A minibinder against desulfoferrodoxin

The starting design was a 76-residue minibinder that laid its beta strands against desulfoferrodoxin from Clostridium. Every structure and outcome described here was predicted by computation, and no binding was measured in the laboratory.

Target sequence: MNNDLSIYVSKNSGTAVLLLQGNGTDLTCGSEPMAKIVANTTDAAQEKHVPHITKNGNNIDVSVGSVEHPMTPEHFIEWIILVSGDRLEMAKLTPDMKPRAQFHNVTSGTVYAYCNLHSLWKADI

Starting binder sequence: NDIAVVYFEIRDDGRPYRFVLIFRTEPRRWTYVRFRVPVDGRSRYLVVRWRFNPGGRVEAYAYLRDDDDDDDDDDD

Here is the predicted structure of the unmutated complex.
């Protein structure tokens, strides 16, 4: 069974909810309805947004993407998240960083990357 | 500029809801997210409330309530 993560965002507050388990609907943040976003659905360069994952021993090295994404104040990868079973790890990024992360002791799961202009992207490990 | 990440797990009659909340650390006021959850042919709400305090601490709690149980206000 494909266990896709449901992700909801509030543009006004910058709040996001990643629903890992459960069947909640009609999410709101305060009085604002939250928009459900679906990874890999934005019409933008896939080679710059889909996480590129390289296995390195017991670790993974993640680059966003196979062609390096811009990292400017106006256009950058805000974070990279690993989800593996119950495990969640976040690499918070700023425009003066490279769009990369390393996660330790992981063999399976999904990596998500969020672009402030082109939304959510994912790749399986 | 700064964001916080909090993991929640809540159980309702043996049904788990597991989710991650990502939010901005400013402004420092109570905020909430509300989920509509169907239970026994009617809607209940899972409510998650939080704020970011000085010193980098998150105060957060979550609860379930029915549609007709709207007088229970425990913020402030």
């Amino acid at each position: 069974m494909n266990n896709d993560l449901s992700i909801y965002v509030s543009k006004n507050s910058g709040t996001a909810v990643l629903l890992l388990q459960g069947n909640g609907t009609d999410l709101t943040c305060g009085s604002e309805p939250m928009a459900k976003i679906v990874a890999n659905t934005t019409d933008a360069a896939q080679e710059k947004h889909v996480p590129h994952i390289t296995k390195n021993g017991n670790n993974i090295d993640v680059s966003v993407g196979s062609v390096e994404h811009p990292m400017t104040p106006e256009h950058f990868i805000e974070w990279i998240i690993l989800v593996s079973g119950d495990r969640l790890e976040m690499a918070k990024l700023t425009p003066d960083m490279k769009p990369r992360a390393q996660f330790h002791n992981v063999t399976s799961g999904t990596v998500y990357a969020y672009c402030n202009l082109h939304s959510l992207w994912k790749a399986d490990i | 500029n700064d964001i916080a990440v909090v993991y929640f797990e809540i159980r309702d009659d043996g049904r788990p809801y597991r989710f991650v909340l990502i939010f901005r650390t400013e402004p420092r006021r109570w905020t909430y997210v509300r989920f509509r959850v169907p239970v026994d042919g009617r809607s209940r709400y899972l409510v998650v409330r939080w704020r970011f305090n000085p010193g980098g601490r998150v105060e957060a709690y979550a609860y379930l309530r029915d549609d007709d149980d709207d007088d229970d206000d425990d913020d402030d």

The binder's second strand paired backbone to backbone with the target between Ala16 and Gln21, and its third strand paired with the target loop from Thr25 to Gly30. The first strand rested side chains on the target's Leu20, Met90 and Lys92, while binder arginines formed salt bridges with the target's Asp26, Glu78 and Asp86. Each variant was made from the best design so far.

The first variant changed binder Ile22 to Thr, and it scored below the starting design. From the second strand, isoleucine had hydrogen-bonded to target Ala16 through its backbone and nestled against Leu18 and Trp79. The variant could not be placed reliably, plausibly because a smaller, polar side chain suited that greasy patch poorly.

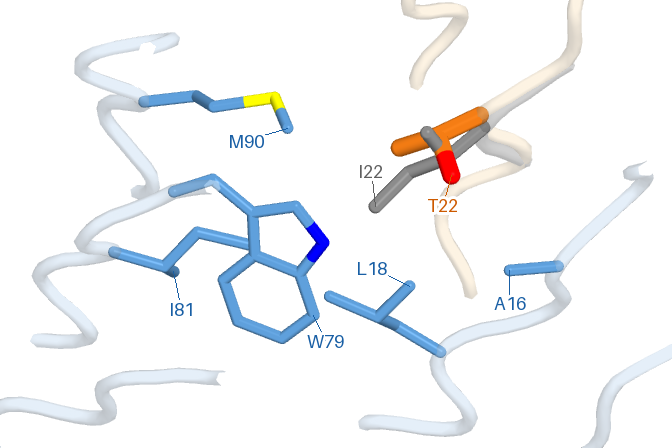
Binder Ile22 to Thr, with the old side chain gray, the new one orange and target residues, including Ala16, Leu18 and Trp79, blue. Dashes in these pictures mark polar contacts in a single prediction; the text goes by what most predictions agree on, which may be fewer bonds.

Changing binder Ile3 to Glu, Arg34 to Tyr and Arg36 to Trp put the design far behind in the prediction. Ile3 had leaned on target Lys92, and both arginines had paired with the target loop, Arg36 adding a salt bridge to Asp26. No dependable pose emerged. Losing that charge pair may have hurt, but the three mutations were not separated.

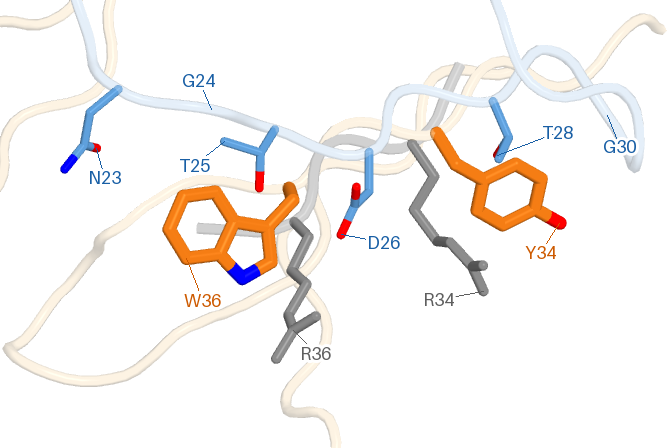
Binder Arg36 to Trp and Arg34 to Tyr, laid onto the earlier pose beside target Thr25, Asp26 and Thr28.

With binder Val20 to Ile and Thr31 to Ser, the next variant scored above the starting design, and both mutations were kept. Ile20 preserved valine's backbone bond to target Leu18 and added side-chain contact with Leu18, Leu20 and Leu88. Position 31 lost a glancing touch on target Cys29, and binder Phe35 gained contact with target Gly24. Better filling of the leucine patch seemed the likely explanation, though neither mutation was tested alone.

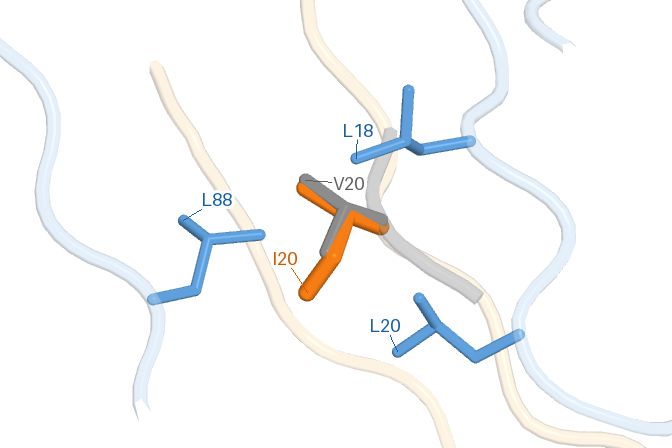
Binder Val20 to Ile beside target Leu18, Leu20 and Leu88.

Binder Arg18 to Gln scored far below the best design so far. This second-strand arginine had made backbone hydrogen bonds with target Leu20 and Gln21, and had also lain against Gln21 with a further hydrogen bond. The variant had no convincing placement. Since glutamine offers the same backbone groups, arginine's length or charge probably mattered.

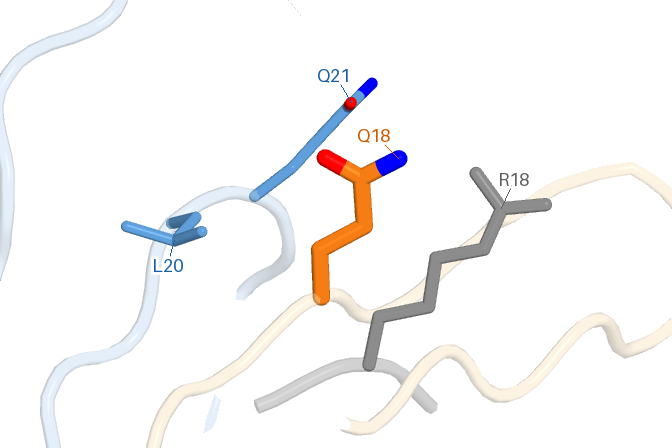
Binder Arg18 to Gln with target Leu20 and Gln21.

The next variant combined binder Val5 to Ser, Phe35 to Met and Trp50 to Phe. It came out ahead and became the best design so far. Ser5 now only grazed target Met90 and Lys92, and Phe50 only grazed target Thr15. Met35 held on to target Gly24 and Leu27 but gave up Val17, while binder Val33 gained target Val17 and Met34. Binder Arg18 lost its extra hydrogen bond to Gln21. Smaller side chains may have let the third strand settle differently, but no single mutation could be credited.

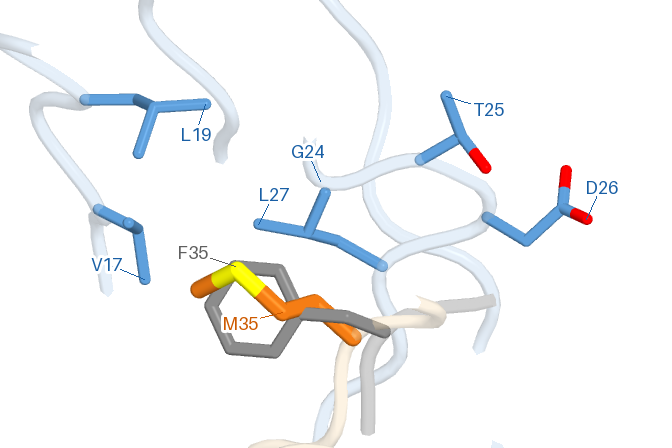
Binder Phe35 to Met among target Val17, Gly24 and Leu27.

Mutating the binder's Thr25 to Ser scored above that design and was carried forward. Neither side chain at this loop position made steady contact with the target, so the effect was presumably indirect. Next door, binder Arg24 gained contact with target Phe76 and a hydrogen bond to the Glu78 backbone. Binder Ile22 settled against target Ala16, while binder Arg18 lost its salt bridge to Asp86.

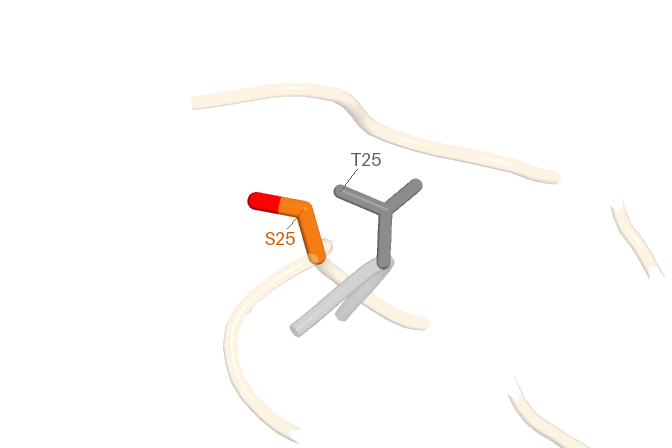
Binder Thr25 to Ser, with no target residue near enough to draw.

Binder Ile10 to Gln, together with Asp67 to Ala, came out far behind. Neither position, one in the first strand and one in a loop, engaged the target before or after. Elsewhere, binder Ile3 and Ser5 lost their hold on target Lys92 and binder Tyr7 left target Leu20, while new contacts formed with the target's Gly14, Thr15 and Met90. The binder may have shifted, but local contacts did not explain why.

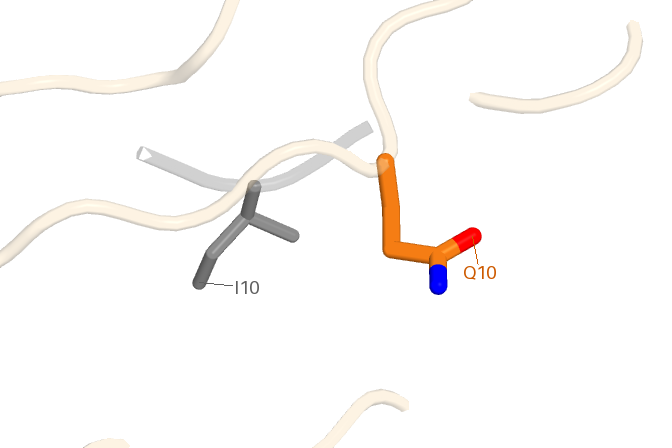
Binder Ile10 to Gln, with the old binder laid onto the new pose and no target residue near enough to draw.

Binder Pro16 to Val scored about level with the best design so far and was not adopted. Both residues rested on target Gln21, although binder Tyr17 lost its packing against target Asn23. The proline ring appeared dispensable at this end of the second strand.

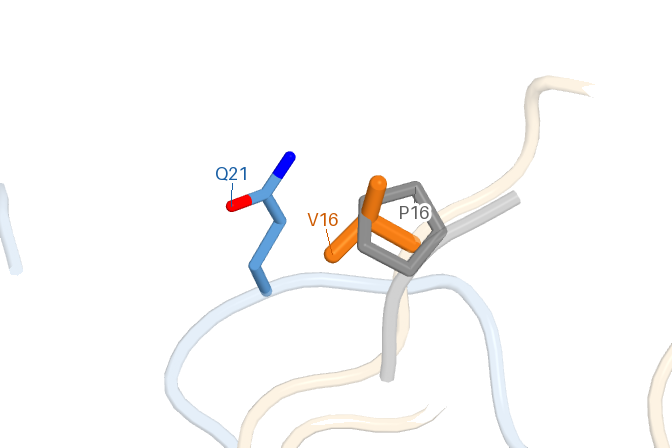
Binder Pro16 to Val next to target Gln21.

A variant carrying binder Ile3 to Val, Arg24 to Lys and Pro38 to Arg fell far behind in the prediction. Val3 still met target Lys92. Lys24 kept the salt bridge with target Glu78, but lacked arginine's contact with Phe76 and its hydrogen bonds to the Glu78 and Leu93 backbones. Arg38 lost proline's contact with target Asn23. Arginine's flat, branched tip may have offered more than charge at position 24, though that mutation was not isolated.

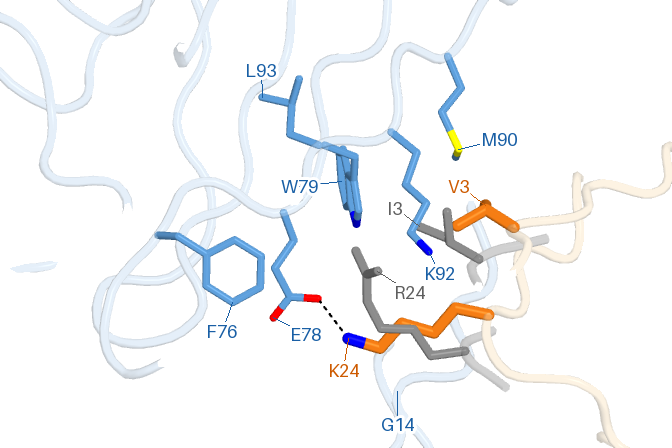
Binder Arg24 to Lys and Ile3 to Val with target Phe76, Glu78, Lys92 and Leu93.

Binder Ser5 to Trp scored below the best design so far. In that design, the serine had come to sit against target Met90 and Lys92, hydrogen-bonding to the lysine. Tryptophan touched both but lost the bond, and its bulk may have displaced its neighbors: binder Ile22 lost its packing on target Ala16 and Trp79, and binder Arg24 left target Phe76.

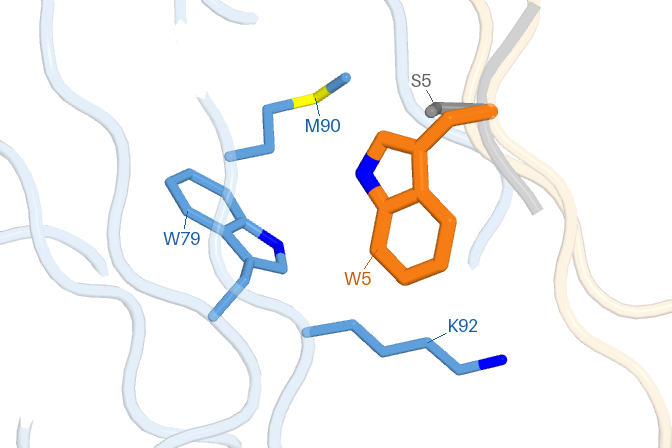
Binder Ser5 to Trp near target Trp79, Met90 and Lys92.

At the same position, binder Ser5 to Thr also came out behind. Despite its hydroxyl, threonine made no hydrogen bond to target Lys92 and touched only Met90. Binder Ile3 lost Lys92 as well. Together, these two variants suggested that the site favored a very small residue able to bond to the lysine.

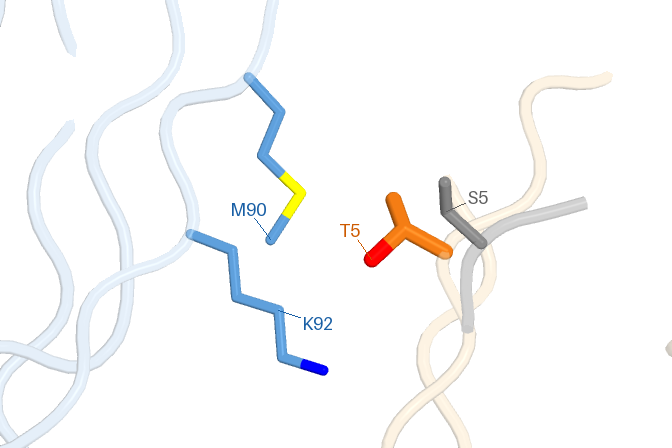
Binder Ser5 to Thr near target Met90 and Lys92.

Combining binder Ile3 to Val, Tyr17 to Gln and Ile22 to Val gave a variant that scored below the best design so far. Val3 retained target Lys92, and Gln17 still touched target Gly22 and hydrogen-bonded to Asn23. Val22 kept its backbone bond, but its side chain reached only target Met90, losing Ala16, Leu18 and Trp79. That echoed the threonine result, although the other mutations could have contributed.

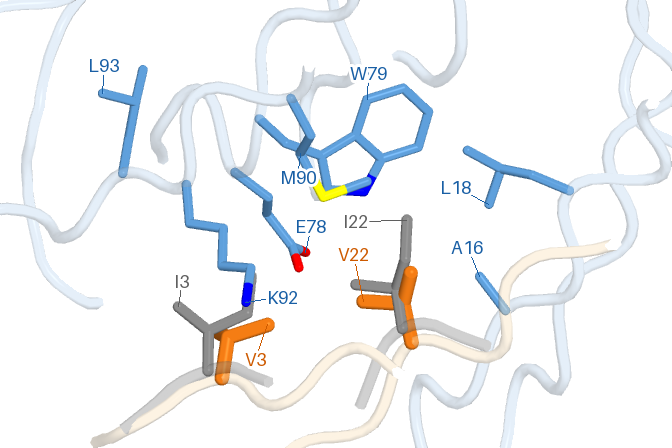
Binder Ile22 to Val and Ile3 to Val with target Ala16, Leu18, Trp79, Met90 and Lys92.

Binder Tyr17 to Val left the prediction essentially unchanged, and tyrosine stayed. The ring had covered target Gly22 and Asn23, with a hydrogen bond to Asn23, whereas valine merely brushed that region. Those contacts apparently contributed little.

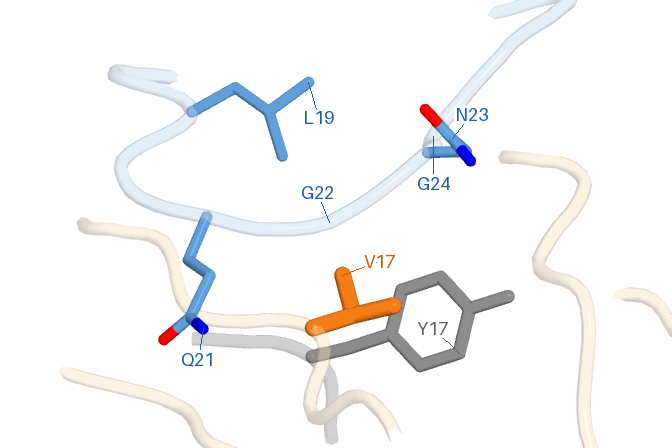
Binder Tyr17 to Val beside target Leu19, Gln21, Gly22 and Asn23.

In the third strand, binder Tyr32 to Arg came out roughly even and was not kept. Tyrosine's side-chain contacts with target Gly30 disappeared, but the bond between the two backbones survived, suggesting that the pairing mattered more than the ring.

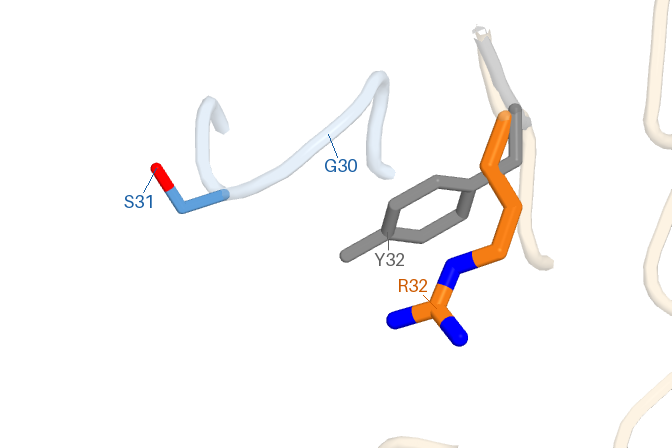
Binder Tyr32 to Arg beside target Gly30 and Ser31.

Binder Tyr32 to Ala with Met35 to Leu scored below the best design so far. Ala32 kept only the backbone bond to target Gly30, as arginine had, and Leu35 touched target Gly24 and Leu27, as methionine had. Binder Ile22 lost its packing on target Ala16. The contacts did not settle the cause, which might have been alanine's weaker preference for strands or leucine's branched shape.

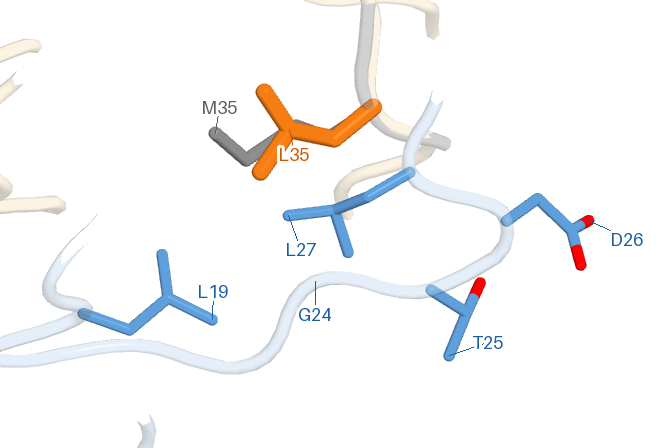
Binder Met35 to Leu among target Leu19, Gly24 and Leu27.

Changing binder Arg18 to Glu, Phe19 to Asn and Tyr32 to Leu left the variant far behind, and it had no reliable pose. The mutations reversed a charge beside target Gln21, put a polar group where phenylalanine had covered target Val17 and Leu19, and removed the ring over target Gly30. The loss of Arg18 was a reasonable suspect, given the earlier glutamine variant, but the blame could not be divided.

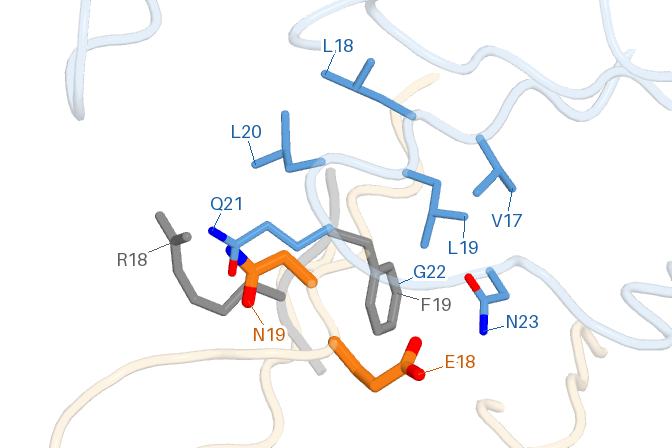
Binder Phe19 to Asn and Arg18 to Glu along target Val17 through Asn23.

The best design overall carried binder Val5 to Ser, Val20 to Ile, Thr25 to Ser, Thr31 to Ser, Phe35 to Met and Trp50 to Phe. It scored far above the starting design, with a confidently predicted interface.

Final binder sequence: NDIASVYFEIRDDGRPYRFILIFRSEPRRWSYVRMRVPVDGRSRYLVVRFRFNPGGRVEAYAYLRDDDDDDDDDDD

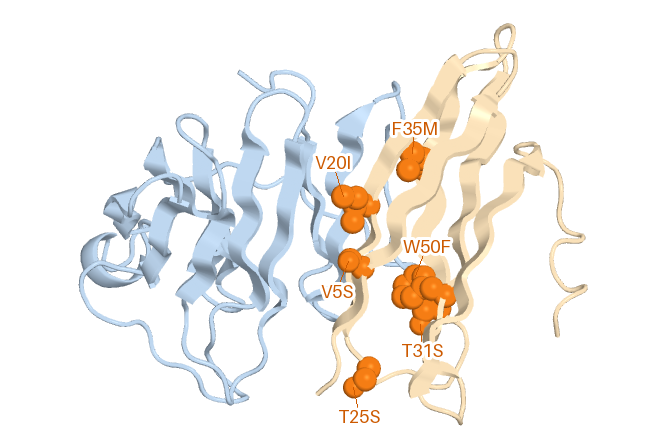
The whole final complex, with the target pale blue, the binder pale orange and side chains that differ from the start as orange spheres.

Against this target, the predictions favored backbone pairing along two binder strands, through positions 18, 20 and 22 and through 32, 34 and 36. On that frame they favored isoleucine at 22 against the target's Leu18, Trp79 and Met90, and arginine at 18 beside target Gln21. Evidence from combined mutations also pointed to binder Ile20 on the leucine patch, Phe19 over the neighboring hydrophobic residues, Arg24 at target Glu78, and flexible Met35 and positive Arg36 along the target loop. Serine was preferred at binder position 5, facing target Lys92, and in the binder loop at 25.

Binder positions 16, 17 and 32 each tolerated a substitution. The predictions argued against shrinking Ile22 or making it polar, enlarging Ser5, replacing the interface arginines, or assuming that residues away from the target could be changed freely.